# Tuning a minibinder against a sulfurtransferase

The target is a sulfurtransferase from Gammaproteobacteria.

Target sequence: MELIVGGIALETTEEGFLLDLTLWNEAVAVELATLNAIELTEAHWEILFFIREYYQSFKHLPNARVFTKAIKKTFGEDKGNSRYLHKLFPQGPLKFACKIAGLPKPPTCL

Starting binder: HNLSPEHRRAINRMERNANRNFRGVMQAAAAQRRLVQRMRRAGDDPGAIEDERELLKMMIRIAHRRHTHGLRMAREERERLA

Folding the sequences together gives this model.
Amino acid sequence: MELIVGGIALETTEEGFLLDLTLWNEAVAVELATLNAIELTEAHWEILFFIREYYQSFKHLPNARVFTKAIKKTFGEDKGNSRYLHKLFPQGPLKFACKIAGLPKPPTCL
Amino acid sequence: HNLSPEHRRAINRMERNANRNFRGVMQAAAAQRRLVQRMRRAGDDPGAIEDERELLKMMIRIAHRRHTHGLRMAREERERLA
């Protein structure tokens, strides 16, 4: 599929994951979020920056348990829980955080 | 050209929030550093210790990146209101 951001054509999978992860920037993130009916707030950006740094650091994506636990350690228990994260990303926190952050699709979407 | 007192107070709040969030994550990083130290003293698995050290480094990078983002948002809002 094709997405136009700032006059640049970007290709995504049919599910909306960027094919070229190096083309991601904040404008791309806003457009990806809009396509998924999410208005990005500072709370969303916090999680998007988190998962991008995780991927850059570990060279792989976490599973859902590791994702939630690492958020808890970093931002506290009030944010590191399923209820809070589903409020930000109703259709699945890890999957949609990765999609909007321009990262690969996480395995199994646990 | 100059911001109203009300708009200036709003920008100051954005900056204070960015600073508070930075300090919060840096406090979490300090706790993570102490965990790594405890694991070393306990003789825990070296691979597990390295994973927690990598998380510590990530937390510090996140704190700085989010701080830069929050301060940029305050700067852009000031320019919009000016």

All structures and outcomes here come from comparing computed models, not from measurements.

## 1. What does V25M+M58V do to the binder?

Predicted affinity decreases sharply, and the binder docks differently. Position 25, on its first helix, loses the target's F75. On the second helix, the shorter V58 keeps target Y54 but trades F50 and E53 for F58. Neither mutation can be blamed alone.

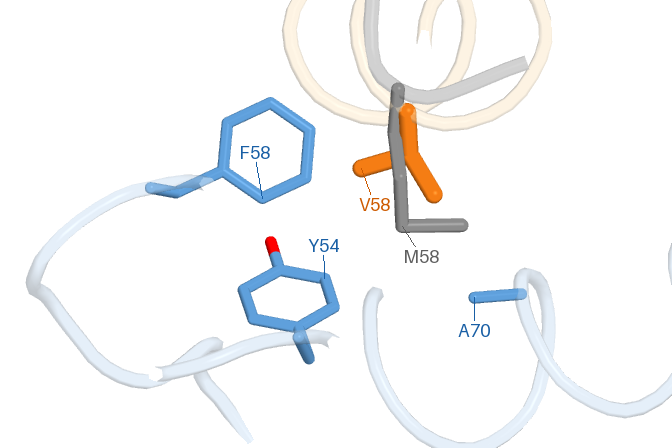
M58V near target Y54 and F58, with the old binder overlaid on the new pose (old side chain gray, new orange, target blue). Each close-up shows one of several predicted models, with close polar atoms joined by dashes; the text counts only contacts that most of the models share.

## 2. How does D51E+M59L fare?

It brings a large decrease in predicted affinity. On the second helix, position 51 still grazes target F58, and 59 still rests against target T74. Elsewhere, binder E54 loses target S57, while binder H69 gains a hydrogen bond to target E26. These modest shifts don't explain the loss.

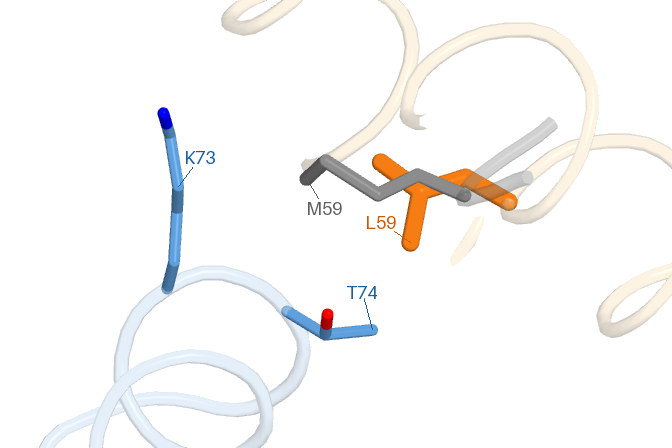
M59L beside target K73 and T74.

## 3. What about M58Y+M59Q+R72Y?

Predicted affinity falls steeply, and the binder has no reliable placement. In the incumbent, still the starting design, the two methionines cover target F50, E53, Y54 and T74, while R72 pairs with target E26. Added bulk, added polarity or lost charge could each contribute.

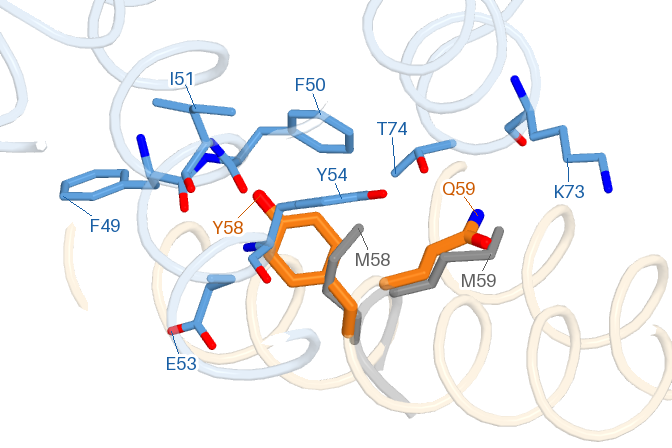
M58Y+M59Q overlaid on the earlier pose, near target F50, E53, Y54 and T74.

## 4. What happens with V25M+A28R?

Predicted affinity increases, making this the incumbent. M25 keeps target F75 this time. Where alanine reached only target T74, the long R28 also lies against F75 and G76. That wider coverage of a target helix's end may outweigh the packing that binder R65 and H69 lose around target F49.

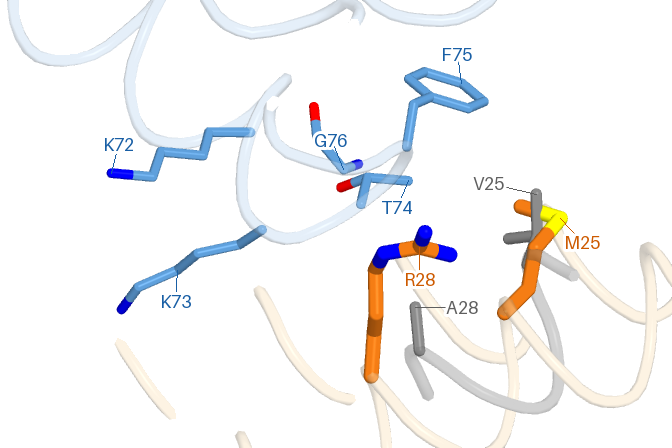
V25M+A28R beside target T74, F75 and G76.

## 5. Where does Q32M+E52R+R61Q lead?

It leads to much lower predicted affinity and a different pose. Binder Q32 and E52 had held target K73 through a hydrogen bond and a salt bridge, but their replacements sit against target A27. Q61 loses arginine's links to target E53 and S57. Placing a positive charge near K73 plausibly disfavors the old pose.

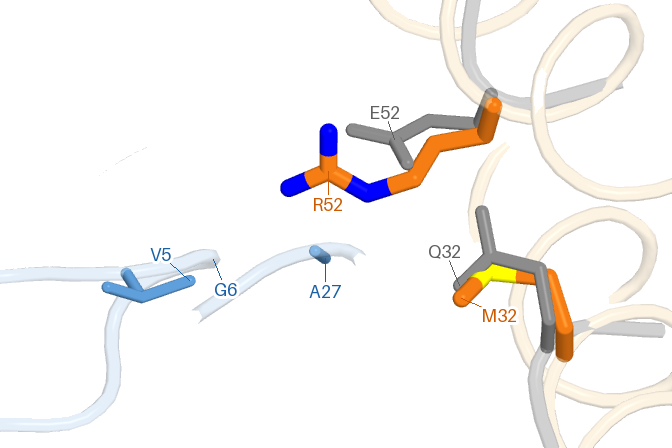
Q32M+E52R near target V5, G6 and A27, with the old binder overlaid on the new pose.

## 6. How does R28M+E52I+R66M compare?

Predicted affinity drops far below the incumbent's. M28 retains only target F75, and I52 cannot form the salt bridge to target K73, which also loses binder Q32 and M59. M66 swaps its bridge to target E46 for broader packing, apparently too little compensation.

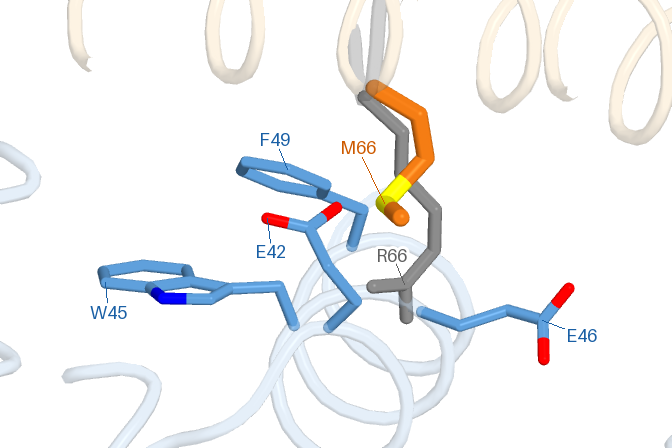
R66M among target E42, W45, E46 and F49, with the old binder overlaid on the new pose.

## 7. What comes of Q32Y+R66E?

Predicted affinity decreases. Y32 preserves the hydrogen bond to target K73 and adds packing. E66, however, puts a negative charge beside target E46, where arginine offered a salt bridge, so repulsion is the likelier cause.

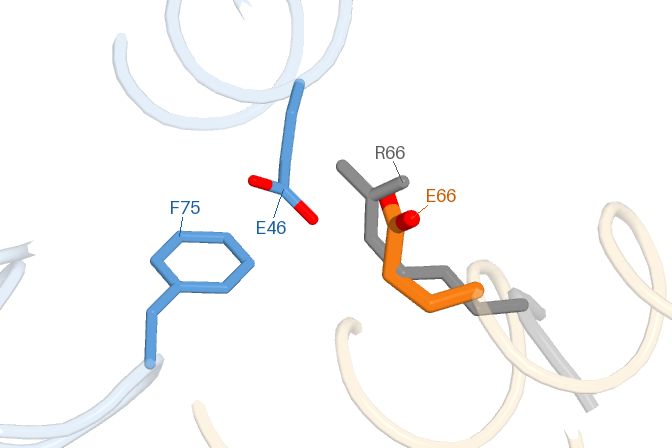
R66E with target E46 and F75.

## 8. What does L35A+E54F+R61K change?

The result is a large decrease in predicted affinity. Target K73 loses a glancing contact from binder L35 and its hydrogen bond from Q32. F54 keeps target F58, and K61 still pairs with target E53, but both let go of S57. Preserving the charge at 61 does not protect this combination.

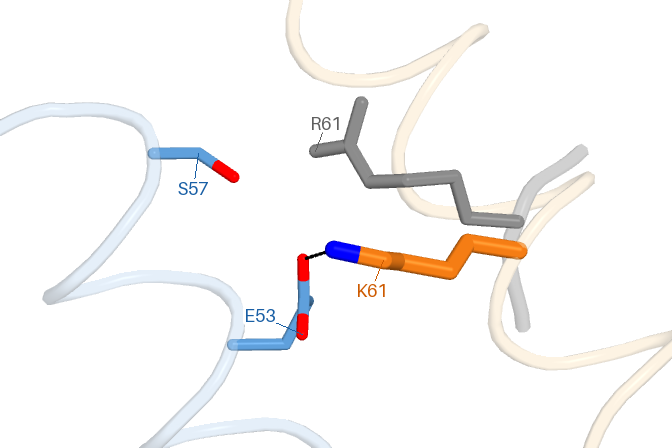
R61K beside target E53 and S57.

## 9. How does the binder respond to M59Q+R61T?

Its predicted affinity decreases steeply. Q59 adds hydrogen bonds to target T74 and the K73 backbone, while the short T61 hardly reaches target E53. In this setting, the new bonds seem unable to replace arginine's salt bridge and its hydrogen bond to target S57.

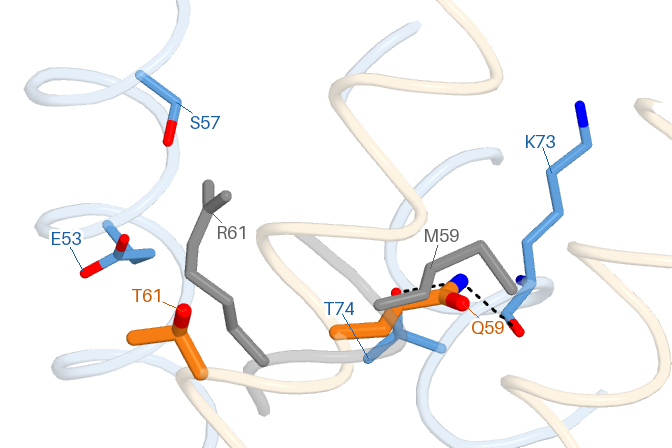
M59Q+R61T with target E53, S57, K73 and T74.

## 10. What is the effect of E54I+R66T?

Predicted affinity increases, and both mutations carry forward. I54 meets target S57 and F58 as glutamate did, and a hydrophobic side chain may suit that aromatic ring better. T66 gives up the salt bridge but still touches target E46, without the like charge of design 7. Binder R28 and H69 also gain hydrogen bonds, to the target's F75 backbone and E42 respectively.

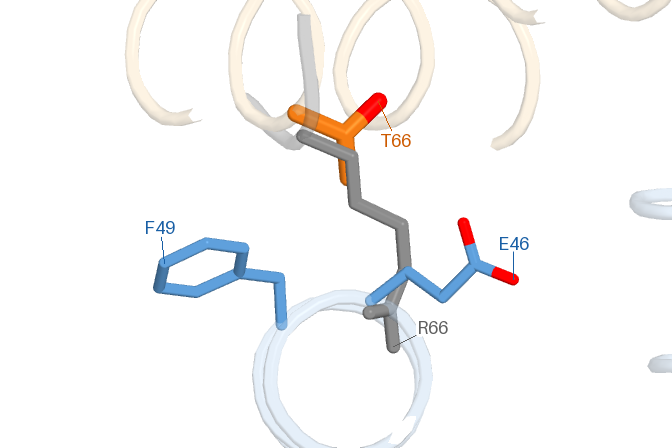
R66T near target E46 and F49, with the old binder overlaid on the new pose.

## 11. What follows from D51S+M58V+I62V?

An increase in predicted affinity makes this the incumbent. S51 only brushes target F58, as aspartate did. The valines together still cover target F50, E53, Y54 and F75, although position 62 loses target T74 and binder R61 loses its hydrogen bond to S57. Smaller side chains appear sufficient, but the contacts don't explain the gain. M58V also appeared in design 1, so its company seems to matter.

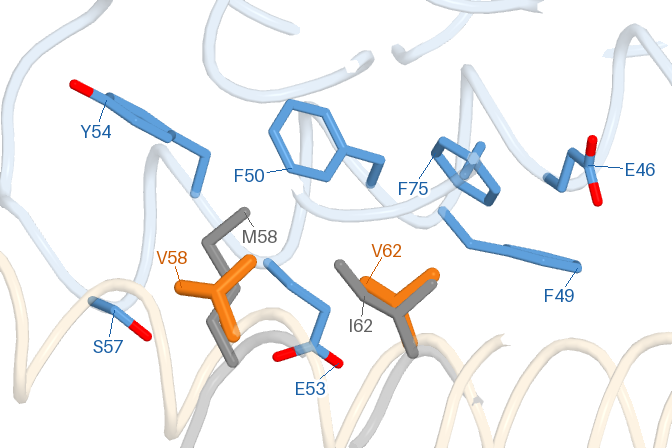
M58V+I62V against target F50, E53, Y54 and F75.

## 12. How does K57Q+V58G turn out?

Predicted affinity is about the same, so the incumbent stays. Q57 drops a faint contact with target S57, and glycine removes the packing at binder position 58. R61 regains its hydrogen bond to target S57, which may offset some of that loss.

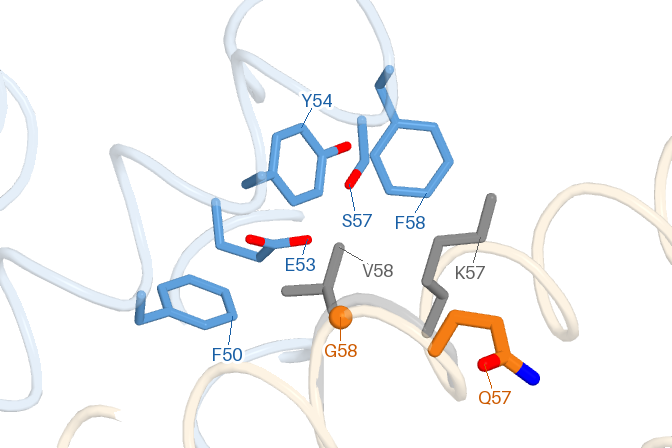
K57Q+V58G near target F50, E53, Y54 and S57.

## 13. What does R28K+H69F do?

It leaves predicted affinity essentially level and is not kept. K28 still lies against target F75 and G76, without arginine's backbone hydrogen bonds. F69 loses the hydrogen bond to target E42 but keeps a ring against W45 and F49 and adds E26. Retained packing may be what counts at both sites.

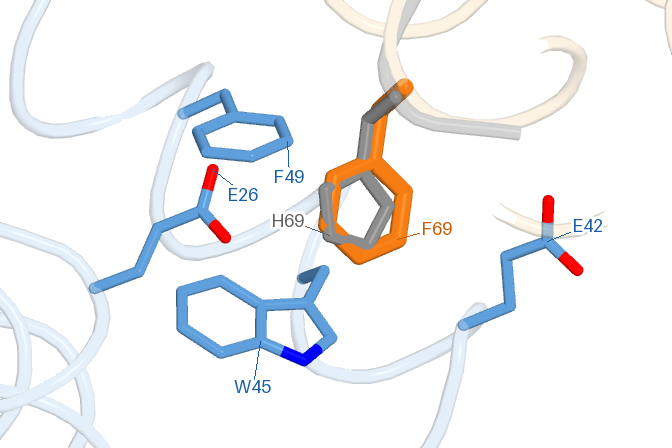
H69F among target E26, E42, W45 and F49.

## 14. And S51R+R72Q?

Predicted affinity hardly moves, and the incumbent stands. Position 51 remains at the fringe of target F58. Q72, late in the second helix, loses the salt bridge to target E26, suggesting that this pair is dispensable here.

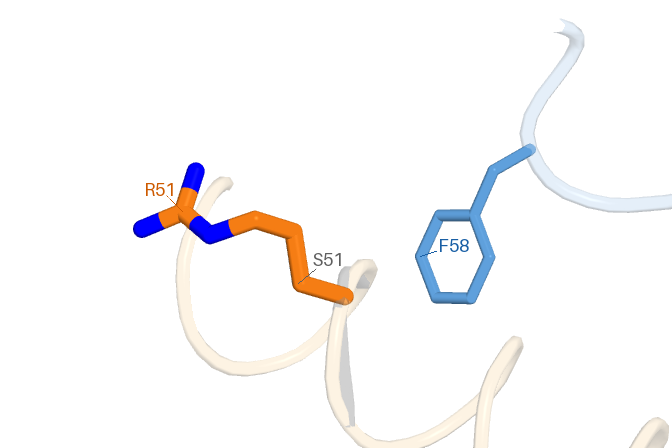
S51R beside target F58.

## 15. What happens with M14R+V62A?

There is no clear change in predicted affinity, so neither mutation stays. Position 14, on the first helix, goes from no stable contact to a salt bridge with target E42. A62 keeps target F50 but loses E53 and F75. The two effects may cancel, or both may be small.

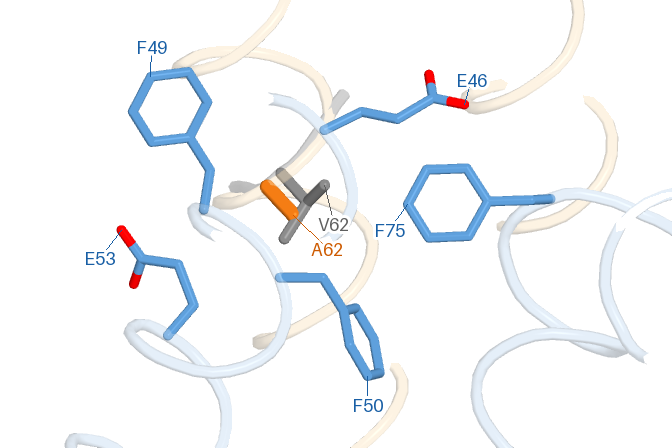
V62A near target F50, E53 and F75.

## 16. How does M25F+L55E+H69M fare?

Predicted affinity decreases. F25 still meets target F75, and M69 keeps target W45 and F49 without the hydrogen bond to E42. On the second helix, E55 replaces leucine's packing against target K73 with a salt bridge. That pair may not repay the cost of shedding water, though the mutation is not isolated.

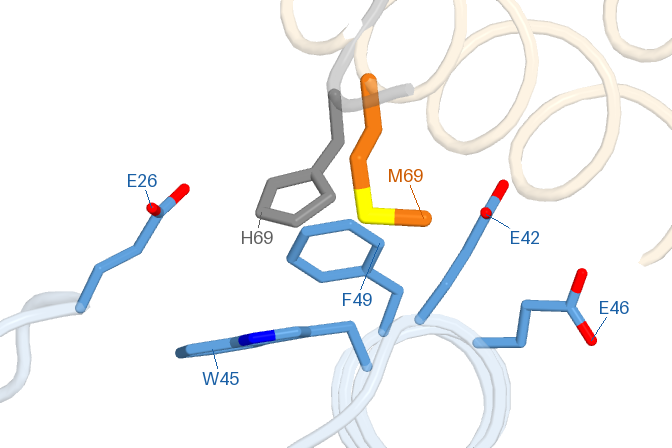
H69M among target E42, W45 and F49.

## 17. What about M59Q+R61A?

Predicted affinity holds roughly steady, and the incumbent remains. Q59 forms the same hydrogen bonds as in design 9, and A61 touches target E53. By now R61 only packs against E53, with no salt bridge, which may explain why replacing it costs so little here.

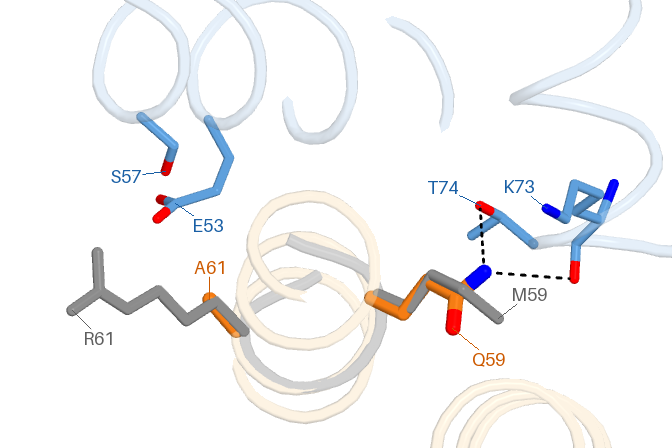
M59Q+R61A with target E53, S57, K73 and T74.

## The best design

Design 11 ranks highest, with predicted affinity far above the start. It carries V25M+A28R+D51S+E54I+M58V+I62V+R66T.

Final binder: HNLSPEHRRAINRMERNANRNFRGMMQRAAAQRRLVQRMRRAGDDPGAIESERILLKVMIRVAHRTHTHGLRMAREERERLA

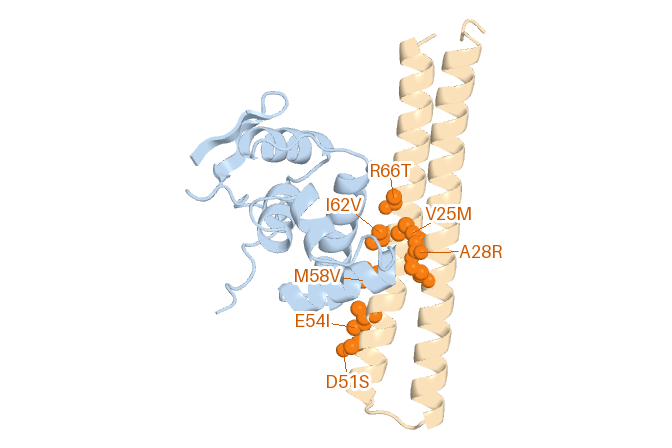
The final complex, with the target pale blue, the binder pale orange and the changed side chains as orange spheres.

## What this target wants from a binder

The predictions favor a hydrophobic face on the binder's second helix: I54 against target F58, and compact valines at 58 and 62 over target F50. A ring at binder position 69, histidine or phenylalanine, suits target W45 and F49. On the first helix, they favor methionine at 25 and a long basic residue at 28 around target F75.

They also favor surrounding target K73 with a hydrogen-bonding residue at 32, an acid at 52 and leucine at 55. Both designs that replace E52 have much lower predicted affinity, though each carries other mutations.

Facing target E46, a small neutral residue at 66 is enough, and an acid is best avoided. Positions 59 and 61 depend on context: every design that replaces R61 while it bridges to target E53 loses predicted affinity, yet alanine is tolerated, alongside M59Q, once that bridge is gone.